# Changing a minibinder against a YCII-related domain-containing protein

The target is a bacterial YCII-related domain-containing protein.

Target sequence: MAQYLLKMIQPVGIVPSFEELAPVMQKLGALQQELASEGSWVFGGGLHQPDSATMVRPGDGSPLITDGPFAEGAEFVGGVTIIDVADLDAALRWAKRYVDVTGLATEVTPFLAGPPGA

Starting binder sequence: LKRLRKRAIRVAESALKFFRKNGDEEAVAAVKRRIKEALEEGSRRAFISFEIFAYNRLPDFVKRQAEAEAQ

Modelled complex:
Amino acid sequence: MAQYLLKMIQPVGIVPSFEELAPVMQKLGALQQELASEGSWVFGGGLHQPDSATMVRPGDGSPLITDGPFAEGAEFVGGVTIIDVADLDAALRWAKRYVDVTGLATEVTPFLAGPPGA
Amino acid sequence: LKRLRKRAIRVAESALKFFRKNGDEEAVAAVKRRIKEALEEGSRRAFISFEIFAYNRLPDFVKRQAEAEAQ
Repeated sequence: MAQYLLKMIQPVGIVPSFEELAPVMQKLGALQQELASEGSWVFGGGLHQPDSATMVRPGDGSPLITDGPFAEGAEFVGGVTIIDVADLDAALRWAKRYVDVTGLATEVTPFLAGPPGA
Repeated sequence: LKRLRKRAIRVAESALKFFRKNGDEEAVAAVKRRIKEALEEGSRRAFISFEIFAYNRLPDFVKRQAEAEAQ
């Protein structure tokens, strides 16, 4: 068993309408329920566009706060899901389901540390 | 700041169209009030706070629709 971070990759600046989001959110909710029924769902949620991000960086004496994301690019992580599954093959099977629902490229990365009693 | 203001207006228009179509008059009134307040303040914080408010309304609506369709 290991935890995996699924990142849904979205283009910067393209904000779906509420009408477009609603059916996707419904399908994502159904996927969440399936994962939860197997004890595999940990956490997840959508993220706002990068213009909504704020950086807090090490500073000289106190942290520096600046508006915007840590890196600029054509794409950003628009949603995350954390799952607890047997192995990478299991994680990729779920990620394919997320691609089918969202139409978004989905990055799968294992967590470094297991849950030591999380 | 001009980009965030424009996006907040587009989000408000999308939300109003959606909630009006679906008969959620409470959401319509709330979105109208909150976008007006954000535009009057005109700050980055105000626009971001408006968008958080507007998008948070959507999960509750989607859940209610799913429950209604299951009956």

All structures and binding outcomes described here are computed, not measured.

1. What does F19Y+I48A do to the starting binder? Prediction: binding gets weaker. Binder position 19 rests against target F18 with either ring, but alanine at 48 hardly reaches target S52, which isoleucine covers. Binder R7 and R44 also each lose a hydrogen bond, although new ones form elsewhere. The smaller side chain may leave this patch poorly supported, but the mutant does not separate the two changes. The starting design remains the current lead.

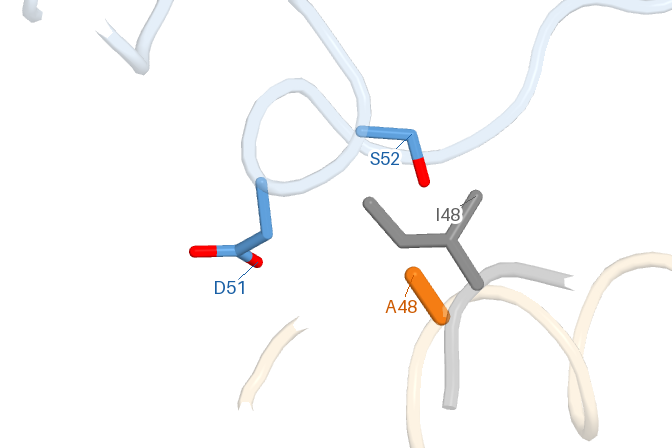
I48A beside target D51 and S52, with the old side chain gray, the new one orange and target residues blue. Only one of the repeated predictions is pictured each time, with dashes for its possible hydrogen bonds; the text counts only contacts that most of the models share.

2. How does the binder fare with A15Y+K21H in its first helix? Prediction: the pair is expected to diminish binding. Tyrosine at 15 touches target F18, as alanine already does, while histidine at 21 gives up lysine's salt bridge to target E19. Histidine is shorter and mostly uncharged, so the lost charge pair is a plausible cost, though tyrosine's bulk could also matter.

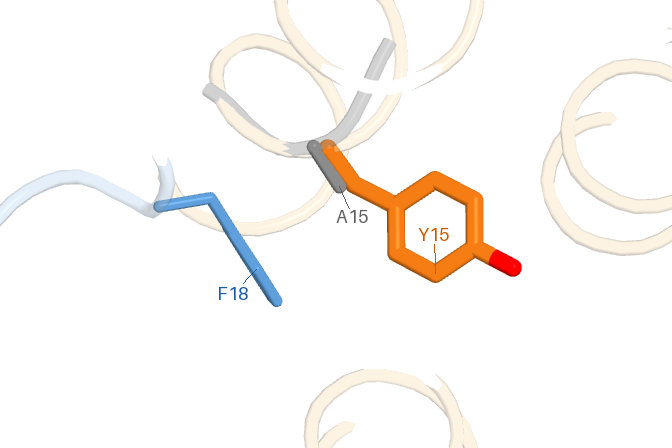
A15Y next to target F18.

3. What happens with I48V, in the binder's third helix? Prediction: the modelled interaction gets weaker. Valine still meets target S52, but binder R44 loses its hydrogen bond to target T54, and binder V11 slips off target F18. Isoleucine's extra carbon may help seat the binder so that these other contacts can form.

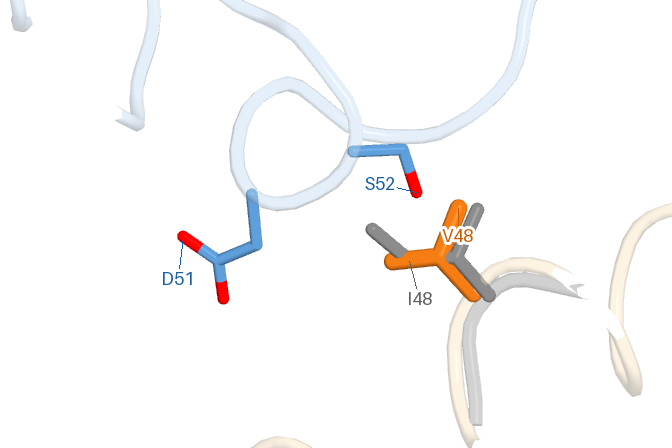
I48V with target D51 and S52.

4. What is the effect of R10Q in the first helix? Prediction: this change should boost binding. Neither arginine nor glutamine holds a lasting contact with the target here, so the contacts do not explain the gain. R10Q is carried forward, and this mutant becomes the current lead.

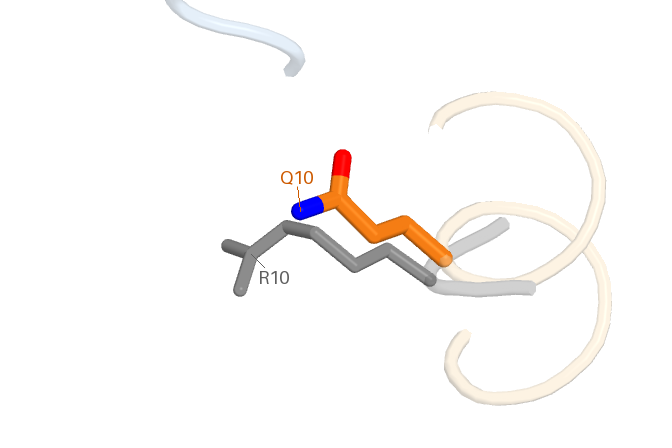
R10Q, with no target residue near enough to draw.

5. How does F18R+I52T compare with the current lead? Prediction: binding is much weaker. Arginine keeps the binder phenylalanine's contacts with target F18, E19 and A22 and adds a salt bridge to E19. Threonine gains a hydrogen bond to target H48, while binder L58 trades target M25 for A22. The new polar bonds may not repay the loss of an aromatic ring on a greasy patch, though neither change is tested alone.

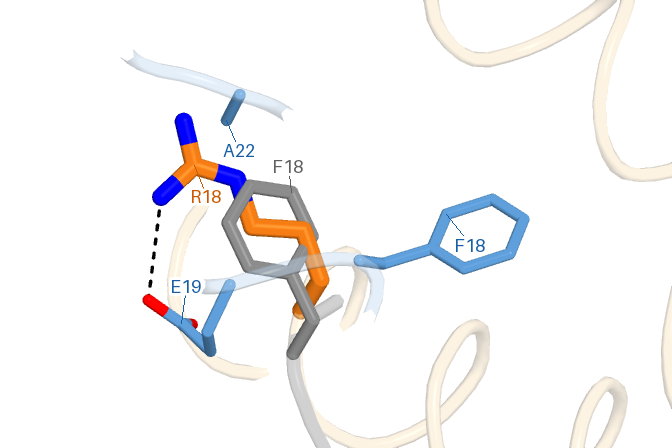
F18R among target F18, E19 and A22.

6. What does A66M do near the end of the third helix? Prediction: it sharply diminishes computed binding. Alanine only grazes target Q26, whereas the longer methionine lies against it. Other contacts appear too, including a salt bridge from binder R7 to target D51. These gains leave the drop unexplained, and show that a design with more contacts can still fare worse.

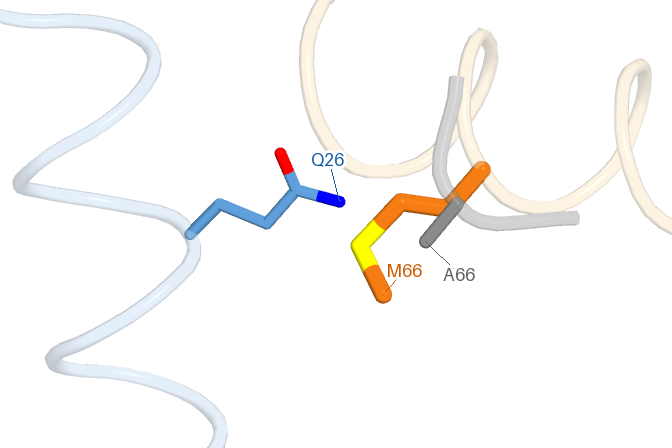
A66M beside target Q26.

7. What follows from L58F in the third helix? Prediction: the modelled interaction becomes far weaker. Leucine sits in a hydrophobic patch formed by target F18, L21 and M25. Phenylalanine keeps those partners and reaches target A22, but binder V62 loses touch with target M25. A large, flat ring probably fits this patch less well than branched leucine does.

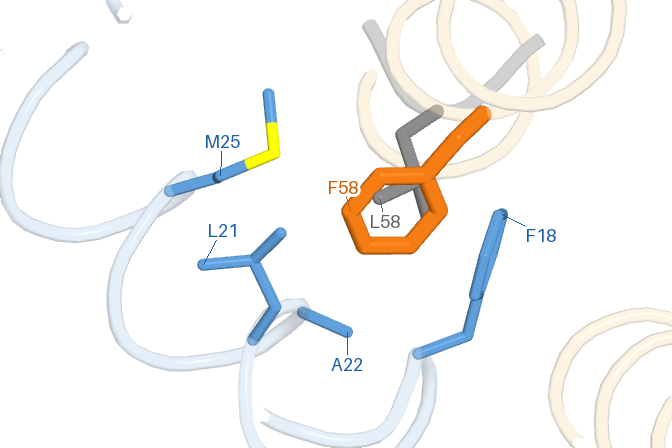
L58F against target F18, L21, A22 and M25.

8. How does the mutant A54E+Y55F behave? Prediction: much weaker binding is expected. In the current lead, binder A54 just brushes target F18, and binder Y55 leans on target F18 and L21. The mutant cannot be placed reliably on the target, so its contacts are unknown. A charge beside the hydrophobic patch or the missing tyrosine hydroxyl could be responsible.

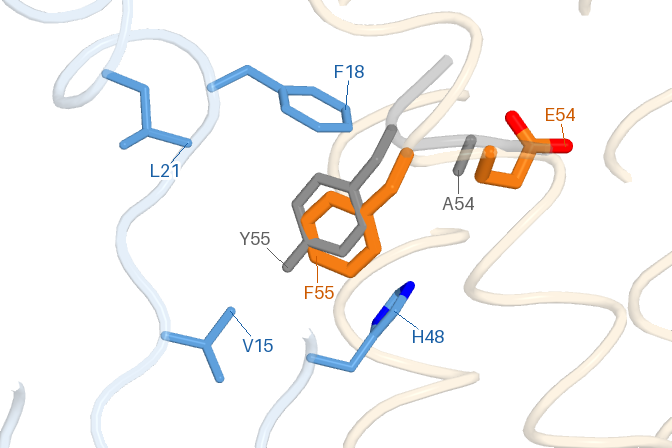
A54E+Y55F with target V15, F18, L21 and H48.

9. What if the change is L58K? Prediction: computed binding falls steeply. Lysine keeps none of leucine's contacts with target F18, L21 and M25. Binder P59 and V62 also come away from target M25, and V62 from target A22. Burying a charge among nonpolar groups is costly, which likely explains why this stretch of the binder disengages.

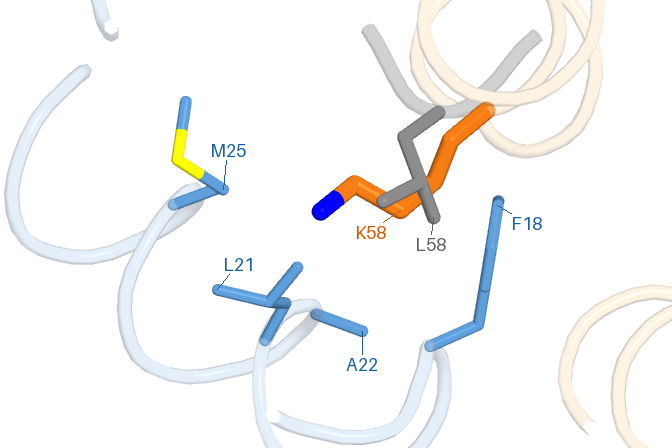
L58K with target F18, L21, A22 and M25.

10. What does K21Y do to the current lead? Prediction: binding comes out weaker. The lysine's salt bridge to target E19 disappears, and tyrosine finds no stable partner. Binder R7 gains a salt bridge to target D51, apparently without making up the difference. Together with the earlier mutant containing K21H, this suggests that a positive charge opposite target E19 is useful.

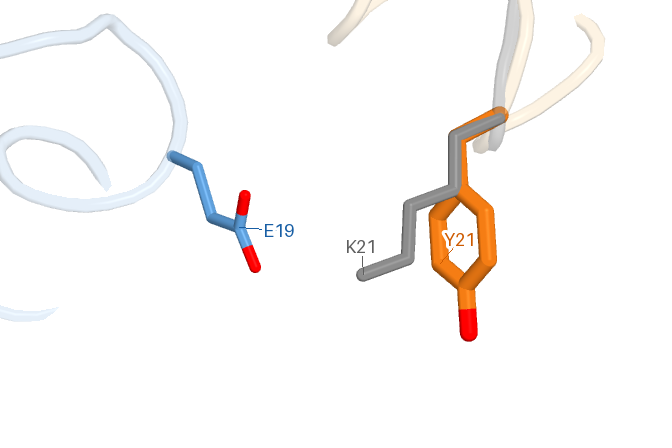
K21Y near target E19.

11. How does E51D in the third helix fare? Prediction: it diminishes modelled binding. Both acidic side chains make only glancing contact with target H48. Elsewhere, binder I52 and Y55 settle against that histidine and binder L58 reaches target A22, while binder V62 leaves target M25. These mixed shifts offer no clear cause.

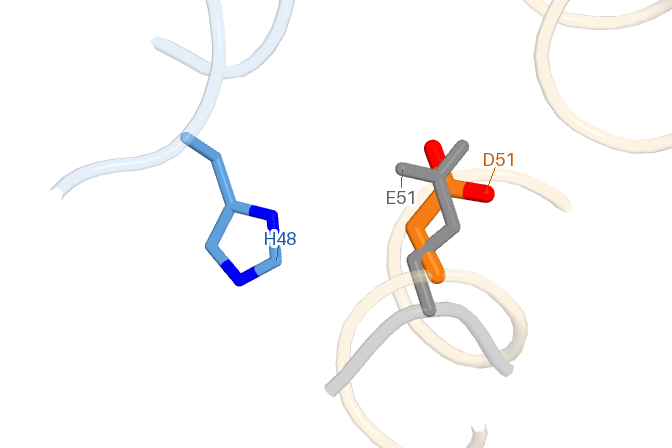
E51D beside target H48.

12. What comes of L58Y? Prediction: the computed interaction is far weaker. Tyrosine retains target F18 and M25 and forms a hydrogen bond to the backbone of target A22, but loses leucine's contact with target L21. Binder P59 and V62 lose contacts as well. With phenylalanine, lysine and tyrosine all faring poorly, this site appears to need leucine's size and shape as well as its nonpolar character.

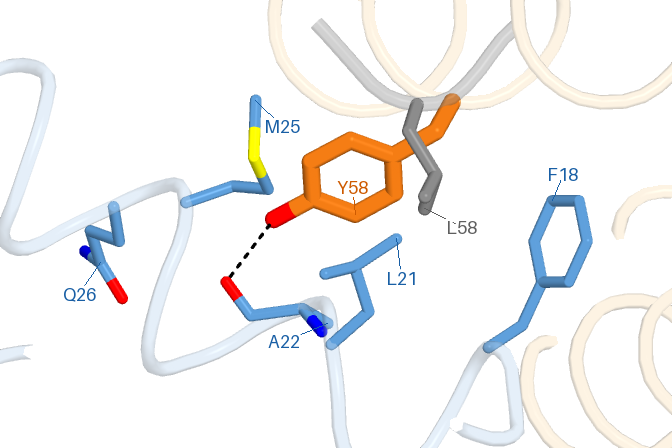
L58Y among target F18, L21, A22, M25 and Q26.

13. What happens with F18H on the binder? Prediction: binding is expected to weaken greatly. Histidine still touches target F18 and E19, but no longer reaches target A22 as phenylalanine does. Its smaller, more polar ring probably covers this face of the target helix less effectively.

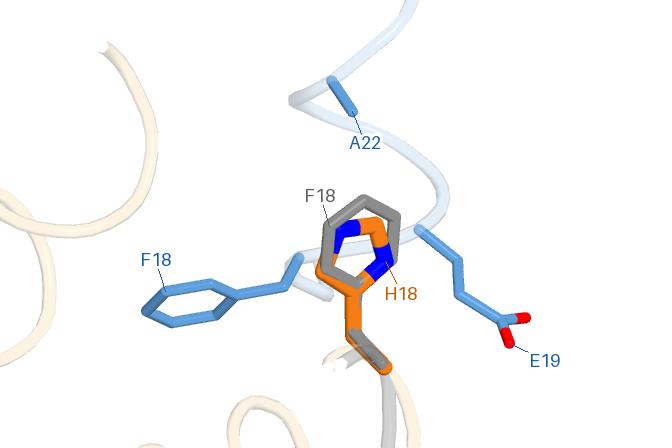
F18H with target F18, E19 and A22.

14. And what about F18Y at the same position? Prediction: the modelled interaction gets weaker. Tyrosine preserves the contacts with target F18, E19 and A22, which may be why it costs less than histidine. No contact is lost, so the penalty may come from placing a hydroxyl at a site that prefers a wholly nonpolar ring.

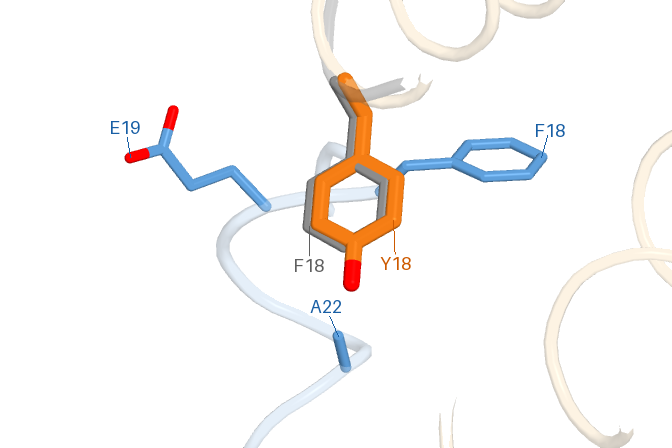
F18Y against target F18, E19 and A22.

15. What does P59A do in the third helix? Prediction: binding is stronger. Proline rests on target M25 and alanine scarcely reaches it, so added contact is not the reason. Proline lacks the backbone hydrogen used in helical bonding, and alanine may therefore steady the helix that carries binder Y55, L58 and V62. The current lead now holds R10Q+P59A.

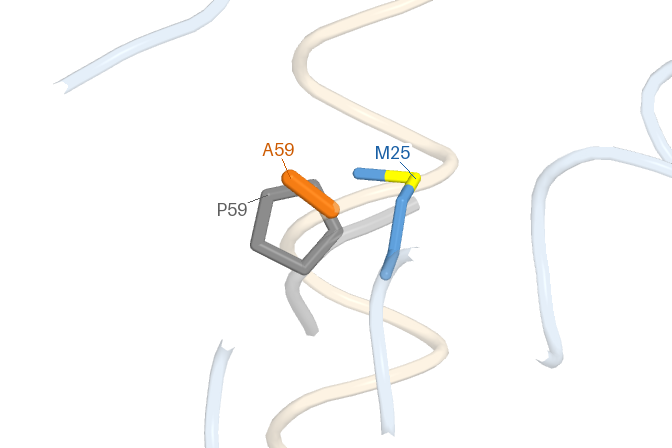
P59A next to target M25.

16. How does Y55K compare with the current lead? Prediction: it should greatly diminish binding. Tyrosine spans target F18, L21 and H48, while lysine keeps F18 and H48 but loses L21. A flexible, charged chain seems a poor substitute for a broad ring on this largely hydrophobic surface.

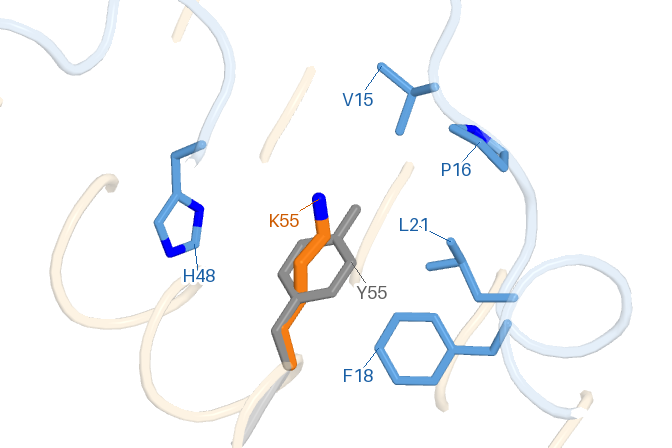
Y55K with target V15, P16, F18, L21 and H48.

17. What is the effect of S14F+I52T? Prediction: the modelled interaction gets stronger. Serine at 14 touches target S17 and hydrogen-bonds to the backbone of target F18. Phenylalanine gives up that bond but lies along the target loop at V15, P16 and S17, and binder Q10 now meets target V15. Threonine at 52 replaces isoleucine's nonpolar contact with target H48 by a hydrogen bond. Broader loop coverage and the new bond could both help, but neither change is isolated. Both join the current lead.

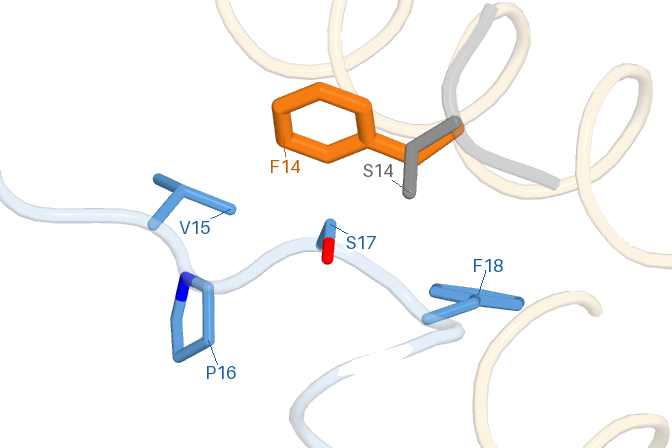
S14F alongside target V15, P16, S17 and F18.

18. How does the binder respond to E51D+A54V? Prediction: computed binding is much weaker. Two marginal contacts become closer, with aspartate against target H48 and valine against target F18. However, binder R7 loses its contact with target V15 and its hydrogen bond to target S52, and binder V11 leaves target F18. The pair may shift how the first helix sits. E51D alone was unfavorable in an earlier lead, so A54V cannot be given all the blame.

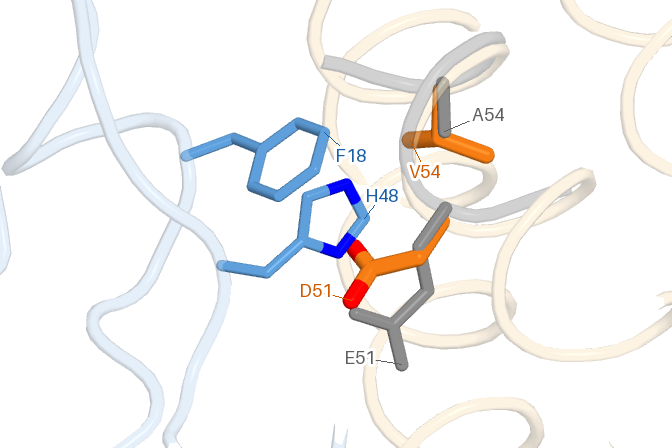
E51D+A54V with target F18 and H48.

19. What does V11I do in the first helix? Prediction: binding stays about the same. Valine and isoleucine both contact target F18. Binder F14 gains a contact with target F18 and binder E51 with target H48, while binder R3 loses target D51. The site seems to tolerate an extra carbon without benefiting, and the change is not kept.

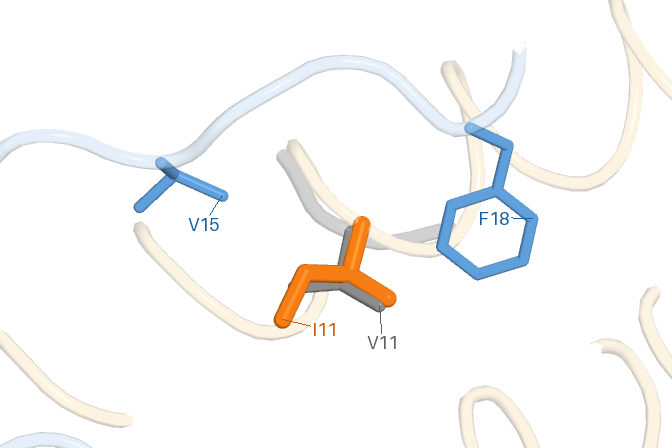
V11I near target V15 and F18.

The best design overall is mutant 17, which carries R10Q+S14F+I52T+P59A. Its predicted binding is far stronger than that of the starting binder, and its interface is modelled with confidence.

Final binder sequence: LKRLRKRAIQVAEFALKFFRKNGDEEAVAAVKRRIKEALEEGSRRAFISFETFAYNRLADFVKRQAEAEAQ

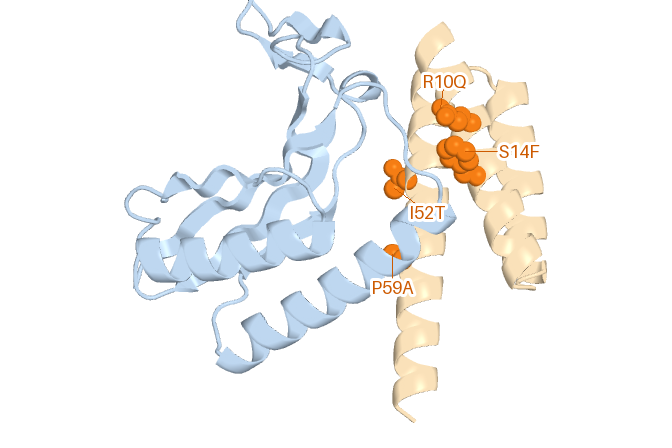
The whole final complex, with the target pale blue, the binder pale orange and the side chains of R10Q+S14F+I52T+P59A as orange spheres.

So what does this target want from a binder? The predictions favor well-fitted nonpolar side chains over the target helix bearing F18, L21, A22 and M25. On the binder, that means phenylalanine at 18, tyrosine at 55 and leucine at 58, supported by V62 and by valine or isoleucine at 11. They also favor the combination of phenylalanine at 14, along the target's V15 to S17 loop, and threonine at 52, bonded to target H48.

Around that core, the favored binder keeps lysine at 21 opposite target E19 and isoleucine at 48 against target S52. Binder R7 and R44, never changed here, supply hydrogen bonds to the target's D51 to T54 stretch, and R44 adds a salt bridge to target D67. Glutamine at 10 and alanine at 59 are preferred despite making little contact when introduced.

The predictions argue against aromatic or charged replacements at binder position 58, more polar side chains at 18, lysine at 55, shorter ones at 48 or 51, and methionine at 66. An extra contact or hydrogen bond is not enough to make a change worthwhile, especially if it disturbs the fit on the hydrophobic patch.